# A nanobody against a RelE/ParE family toxin

The target was a type II toxin-antitoxin system RelE/ParE family toxin from Alphaproteobacteria.

Target sequence: MAADNETAATAILHRFDRAIRTLADNPHAGRERPELGHDIRSFPVGNYIVFYIPTTDAIEVVRIMHAARDITAEEFE

Starting nanobody, numbered sequentially along the chain: DVQLVESGGGLVQPGGSLRLSCAASESISSSYVAAWYRQGPGEQRELVAVIISDGTPLYADSVKGRFTISRDNAKNMVYLLMSNLRPEDTAVYYCNRGWYGPWGQGTQVTVSS

Predicted starting complex, target first:
């Protein structure tokens, strides 16, 4: 029997879903990250960062990474 | 653009196992994100598993301990190994990258009790 109703991992999945739906409705809400590549934006979700590109009518999620990790432009090529 | 195509579904008895596959149409970065969703009869599509860029798997409570997401970057494949299947796991399963956009046809999993 689980000790709680929702693990941290399950909670983060729900937050990813919510965040991505919100970003699809407002694609330019995230922080611009021009040092990582053309049109890359980032949006924090818990201890993770969602990296995405706005598209004509939504977004494309290109990376999700733990916030403590160093990130380079090469990882986006 | 990369396309992801689902396969491996079928009819299985409760307690059984299946491995779903998600083939990429071309080579992609080892840092890519992949997700598995499912949609049961009359239900909304729900996120059940994600493998994030560093390879970390994340699972919904409903499948944790029974499902395993993995990837084989050399083969451009993402897998969902489903064990100890239950009738409530019956759904069309979808593999998705980018999280938004048109859904593919998916692969049907039916757990018959």
């Amino acid at each position: 029997m689980a000790a709680d109703n929702e693990t941290a991992a399950t909670a983060i999945l729900h937050r990813f879903d919510r965040a991505i739906r919100t970003l699809a409705d407002n694609p330019h809400a995230g922080r611009e990250r021009p040092e990582l590549g053309h049109d890359i934006r980032s949006f924090p979700v818990g201890n993770y960062i969602v990296f995405y590109i706005p598209t004509t009518d939504a977004i494309e999620v290109v990376r999700i990474m733990h916030a403590a990790r160093d990130i380079t432009a090469e990882e986006f090529e | 653009d990369v396309q992801l195509v689902e396969s491996g579904g079928g009819l299985v008895q409760p307690g059984g196992s299946l491995r779903l596959s998600c083939a990429a149409s071309e080579s992609i970065s080892s840092s890519y994100v992949a997700a598995w969703y499912r949609q049961g009869p009359g239900e909304q599509r729900e996120l059940v598993a994600v493998i994030i860029s560093d390879g970390t798997p994340l699972y919904a409570d409903s499948v944790k301990g029974r499902f395993t997401i993995s990837r084989d970057n050399a083969k451009n494949m993402v897998y969902l190994l489903m064990s100890n299947l239950r009738p409530e796991d019956t759904a069309v399963y979808y593999c998705n990258r980018g999280w938004y956009g048109p859904w593919g046809q998916g692969t049907q999993v039916t757990v018959s009790s």

All structures and binding effects described here were inferred by computation, not observed.

## CDR2 and CDR3 at the target's helix and strand

Step 1, p.Leu58Arg in CDR2, ranked lower than the starting design. Leu58 had rested against target Leu13 and Phe16, and the variant could not be placed reliably. A charged side chain probably suited this hydrophobic helix face poorly.

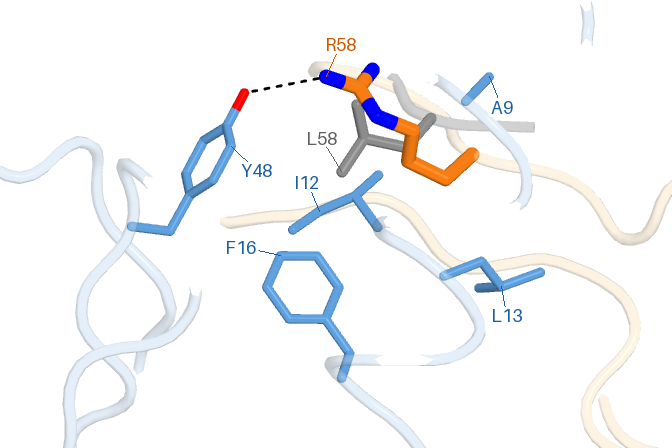
p.Leu58Arg near target Leu13 and Phe16, with the old side chain gray, the new orange and target residues blue. Here and below, any dashes link polar atoms that lie close in one sampled model; the discussion ignores those that don't recur across predictions.

In step 2, the CDR3 change p.Gly98Met gave a better predicted binder, which became the parent sequence. Glycine's backbone hydrogen bond with target Val61 gave way to packing on that residue, perhaps burying more nonpolar surface. Elsewhere, binder Asp61 gained packing on target Thr7, while binder Leu58 lost contact with target Leu13.

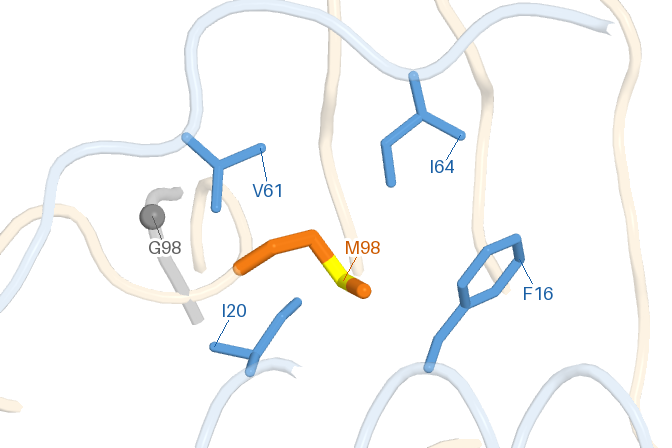
p.Gly98Met near target Val61, with the old binder overlaid on the new pose.

Step 3, p.Leu58Ile/p.Met98Gly, ranked higher and was carried forward. Ile58 kept leucine's contacts with target Phe16 and Tyr48 and added Ala9 and Leu13, while Gly98 restored the backbone bond to target Val61. The new parent sequence differed from the start only by Ile58, suggesting that its β-branched shape fitted this patch better.

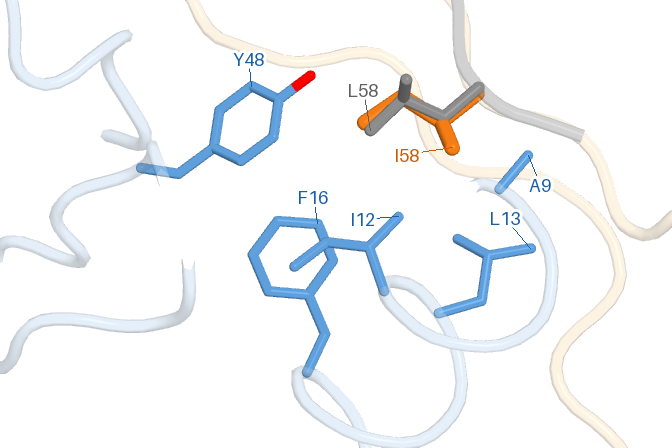
p.Leu58Ile among target Ala9, Leu13, Phe16 and Tyr48.

## CDR1 and CDR2 around target Ile64

Step 4 joined CDR1 and CDR2 changes, p.Val33Pro/p.Ser53Tyr, and was predicted to be advantageous, so both entered the parent sequence. Pro33 added target Val61 to valine's contacts with Arg63 and Ile64. Tyr53 kept the backbone pairing with target Ile64, trading serine's other contacts for packing on Met65 and Arg69 and a hydrogen bond to Arg69. Binder Tyr32 moved from target Arg63 to Glu60, and binder Ser31 now met Arg63. Neither change could be credited alone.

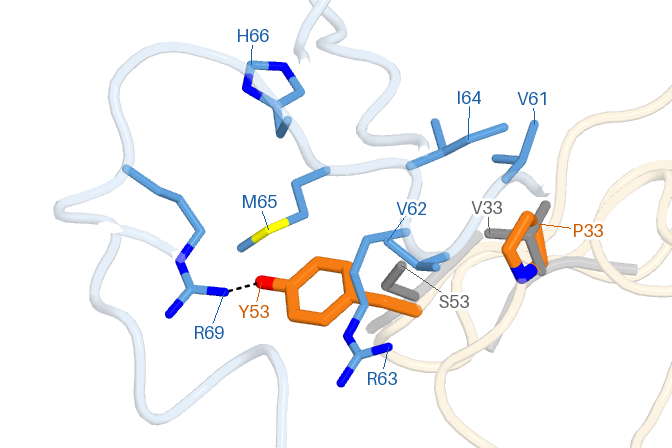
p.Val33Pro/p.Ser53Tyr with target Val61, Arg63, Ile64, Met65 and Arg69.

Step 5, p.Tyr32Asp/p.Tyr53Leu, ranked far lower than the parent sequence and yielded no dependable pose. Aspartate may have been repelled by target Glu60, which Tyr32 had hydrogen-bonded, and leucine could not supply Tyr53's side-chain bond to target Arg69.

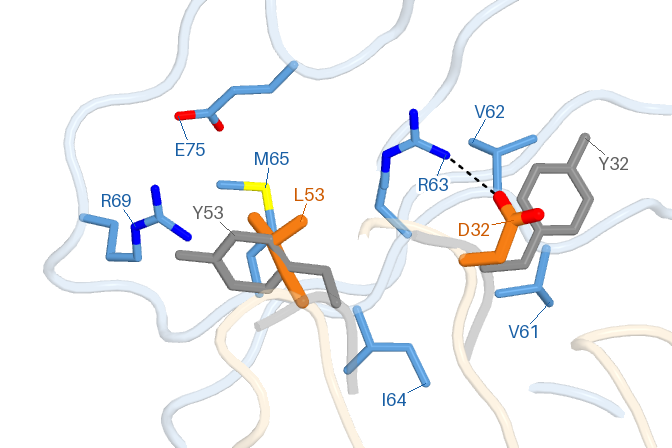
p.Tyr32Asp/p.Tyr53Leu near target Val62, Met65 and Arg69.

In step 6, p.Ile52Ala/p.Tyr53Leu was predicted to be severely damaging. The binding mode was uncertain, but alanine would probably have fallen short of target Tyr48 and Ile64, where Ile52 had packed. The neighbouring tyrosine was lost at the same time.

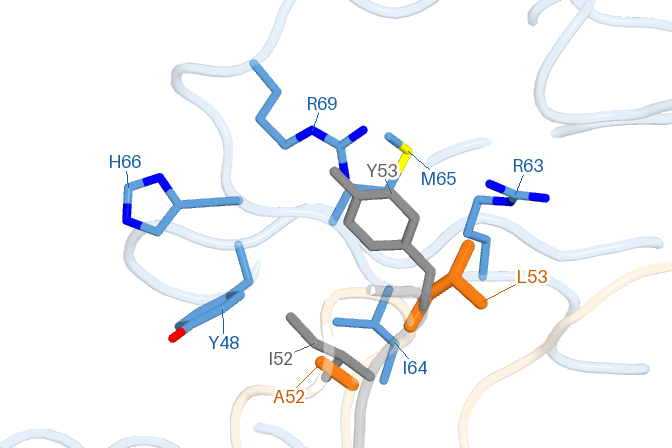
p.Ile52Ala/p.Tyr53Leu beside target Tyr48, Ile64 and Arg69.

## The three loops along the target's strand and helix

Step 7, p.Val50Ala/p.Tyr100Val, produced a much poorer predicted binder with no convincing placement. Val50 in CDR2 had touched target Leu13, and Tyr100 in CDR3 had lain against target Glu60. Shrinking both plausibly loosened two separate patches.

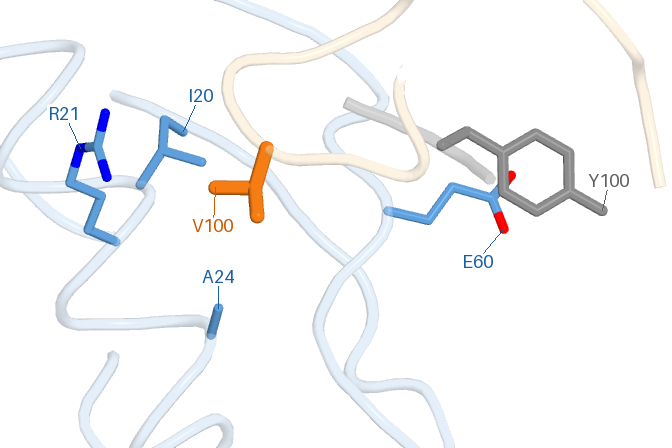
p.Tyr100Val near target Ile20 and Glu60, overlaid on the earlier pose.

The single change of step 8, p.Ile52Trp, ranked far lower. No reliable complex emerged, possibly because the indole ring was too large for isoleucine's place against target Tyr48 and Ile64.

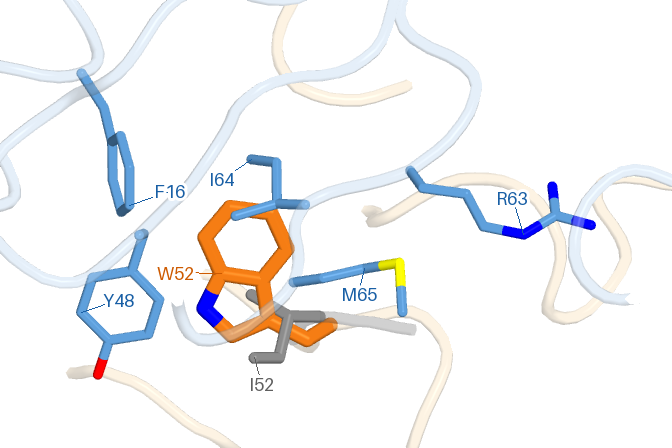
p.Ile52Trp beside target Tyr48 and Ile64, overlaid on the earlier pose.

Step 9, p.Tyr53Lys/p.Tyr100Glu, was predicted to be strongly damaging and left the pose unresolved. In the parent geometry, Lys53 would have faced target Arg69 and Glu100 would have faced target Glu60, so like charges may have clashed at either site.

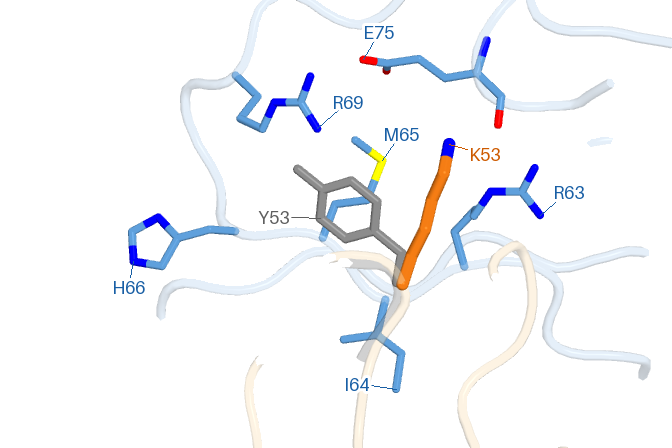
p.Tyr53Lys near target Met65 and Arg69, overlaid on the earlier pose.

With p.Pro33Ile, step 10 gave a far poorer predicted binder. Ile33 still touched target Val61, Arg63 and Ile64, but binder Ser31 lost target Arg63 and binder Tyr32 lost target Glu60. New contacts with target Ala9, Ile20 and Arg21 did not compensate. Proline's rigid ring may have held its CDR1 neighbours in position.

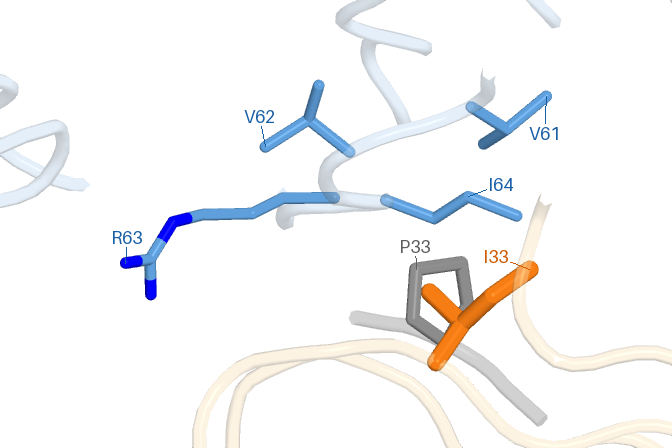
p.Pro33Ile against target Val61, Arg63 and Ile64.

Step 11, p.Gly98Gln/p.Tyr100His in CDR3, ranked lower. Gln98 kept the backbone bond to target Val61 and added packing and a hydrogen bond with Glu60, while His100 left Glu60 for target Thr55 and the Ile59 backbone. Binder Tyr53, however, lost its backbone bond to target Ile64, which may have outweighed those gains.

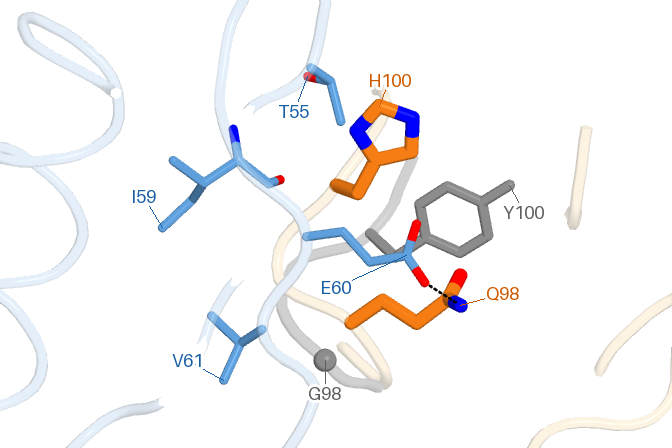
p.Gly98Gln/p.Tyr100His with target Thr55, Ile59, Glu60 and Val61.

In step 12, p.Ser29Thr/p.Ile58Val was predicted to be damaging. Ser29 in CDR1 had only grazed target Arg63, and threonine made no lasting contact. Val58 retained target Leu13 but lost Phe16 and Tyr48, and binder Asp61 lost its backbone bond to target Thr10. Valine's shorter reach was a plausible cause, though it was not tested alone.

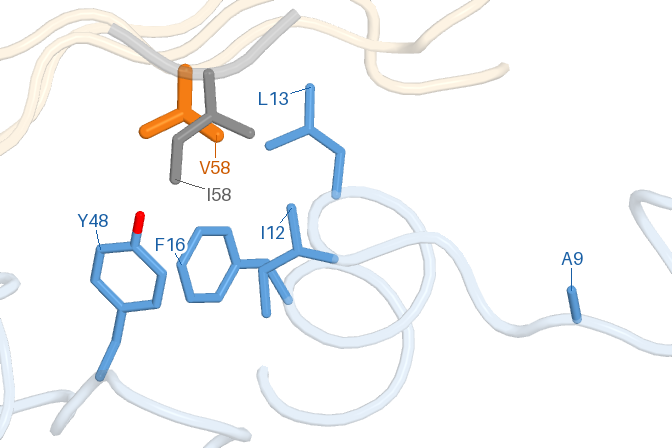
p.Ile58Val near target Leu13, Phe16 and Tyr48.

Step 13, p.Tyr32Phe/p.Ile52Met, ranked far lower, without a trustworthy pose. Phenylalanine lacked the hydroxyl for bonding to target Glu60, and flexible methionine may have fitted target Tyr48 and Ile64 less snugly than isoleucine.

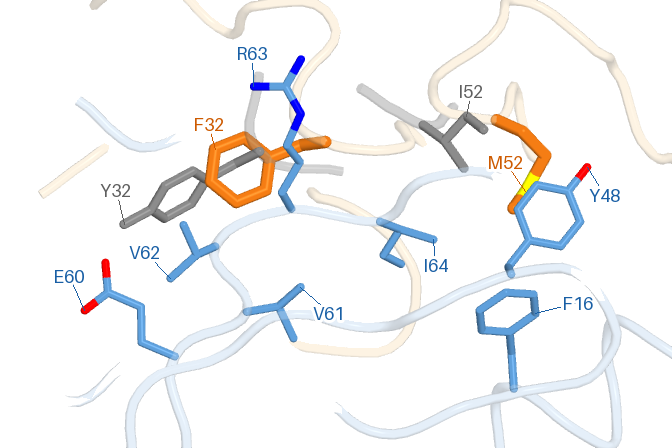
p.Tyr32Phe/p.Ile52Met with target Tyr48, Glu60, Val62 and Ile64.

The CDR2 pair p.Ile52Ser/p.Tyr53Ile made a much poorer predicted binder in step 14, and its placement was unclear. Small, polar serine probably gave up the packing on target Tyr48 and Ile64, while isoleucine's side chain could not hydrogen-bond to target Arg69.

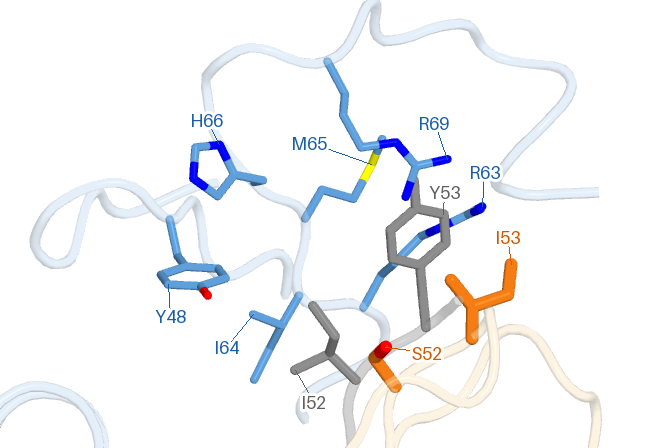
p.Ile52Ser/p.Tyr53Ile near target Tyr48, Ile64 and Arg69.

Step 15, p.Ile58Val/p.Gly98Asp, was predicted to be severely damaging, with no settled pose. Valine may again have thinned the hydrophobic packing, and aspartate would have brought a negative charge beside target Val61 and its acidic neighbour Glu60.

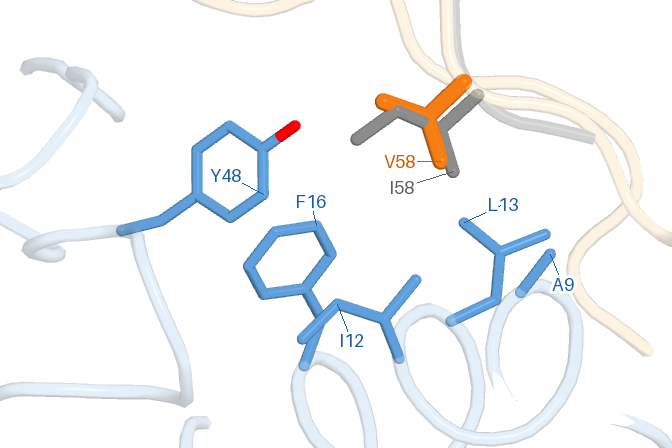
p.Ile58Val among target Ala9, Leu13, Phe16 and Tyr48.

## CDR1 and its neighbours near target Glu60 and Arg63

In step 16, p.Ser31Met was predicted to be tolerated, ranking about level with the parent sequence, which was retained. Both side chains lay against target Arg63, and the longer one found no new partner.

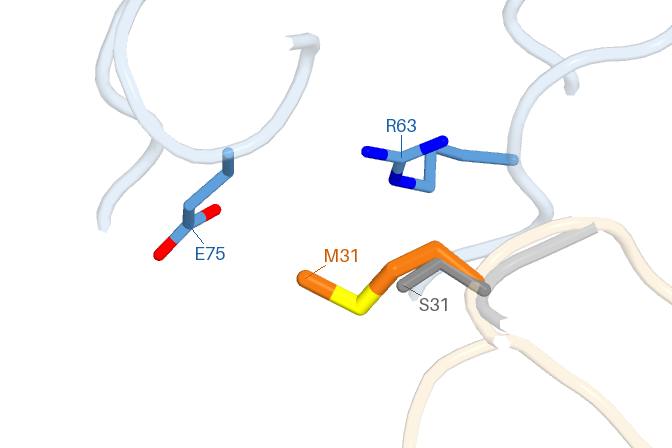
p.Ser31Met beside target Arg63 and Glu75.

Step 17, p.Ser31Gln/p.Ile52Trp, ranked far lower. No credible pose showed whether glutamine kept serine's contact with target Arg63. Tryptophan alone had caused a large drop in step 8, so crowding at target Tyr48 and Ile64 could have sufficed.

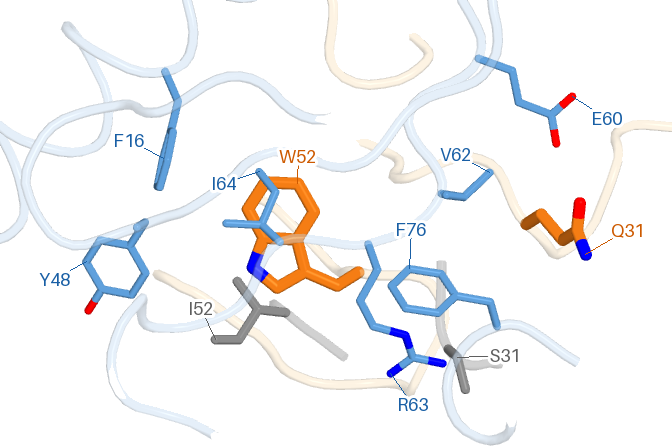
p.Ser31Gln/p.Ile52Trp with target Tyr48, Arg63 and Ile64.

On its own in step 18, p.Tyr32Phe gave a poorer predicted binder. The ring still covered target Glu60 and Val62, but the hydrogen bond to Glu60 disappeared. The hydroxyl therefore seemed to matter, despite a new salt bridge between binder Asp54 and target Arg69.

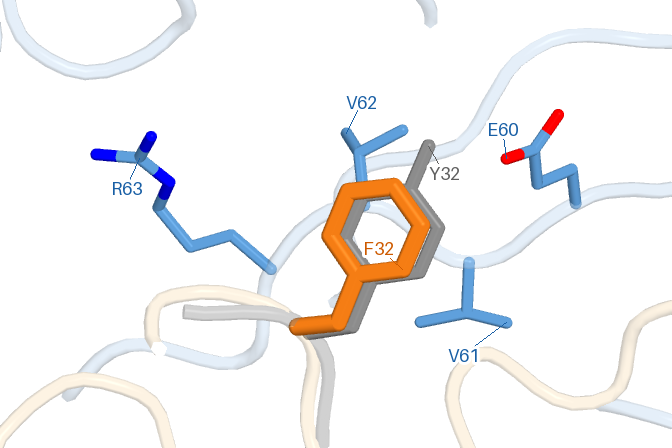
p.Tyr32Phe against target Glu60 and Val62.

Step 19, p.Pro33Met/p.Trp99Arg, ranked lower. Of proline's target partners, Met33 kept only Val61. Trp99 in CDR3 had covered hydrophobic target Ile20, Val61 and Ile64, whereas arginine merely brushed Thr55, Ile59 and Glu60. Binder Ser31 and Tyr32 lost target Arg63 and Glu60, respectively. New contacts from binder Arg45 and Tyr100 apparently could not offset these losses.

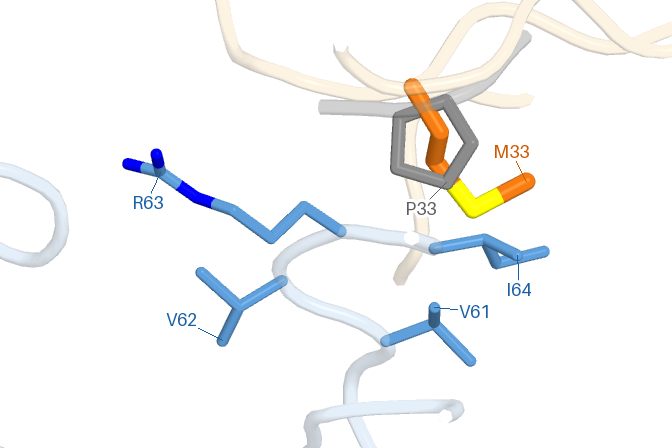
p.Pro33Met near target Val61, Arg63 and Ile64.

## The interface as a whole

The best design came from step 4 and carried p.Val33Pro/p.Ser53Tyr/p.Leu58Ile. It ranked far higher than the start, and its interface was predicted with moderate confidence.

Final sequence: DVQLVESGGGLVQPGGSLRLSCAASESISSSYPAAWYRQGPGEQRELVAVIIYDGTPIYADSVKGRFTISRDNAKNMVYLLMSNLRPEDTAVYYCNRGWYGPWGQGTQVTVSS

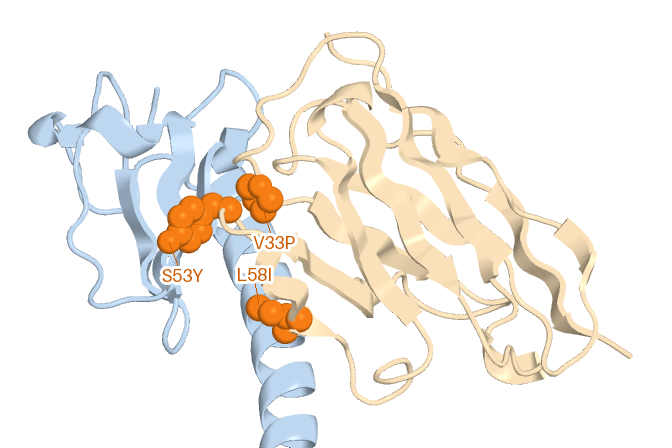
The final complex, with the target pale blue, the binder pale orange and side chains that differ from the start as orange spheres.

Along the target's strand, the predictions favored backbone hydrogen bonds from binder positions 98 and 53 to target Val61 and Ile64. Around these, they favored a rigid Pro33, a hydroxyl-bearing Tyr32 facing target Glu60, and designs with Tyr53 reaching target Met65 and Arg69. Binder position 31 accepted serine or methionine. Gly98 was retained, although methionine had ranked higher in the starting background.

On the hydrophobic surface, they favored medium-sized, branched side chains: Ile58 against target Leu13, Phe16 and Tyr48, and Ile52 against target Tyr48 and Ile64. Binder Val50 and Trp99 extended this packing but were changed only in pairs. Framework Tyr37, Leu47 and Asp61 contacted the target's helix and were never varied.

The predictions argued against arginine at binder position 58, tryptophan at 52, isoleucine at 33 and removal of the Tyr32 hydroxyl. Less directly, paired changes argued against shrinking the hydrophobic contacts or placing like charges beside target Glu60 and Arg69.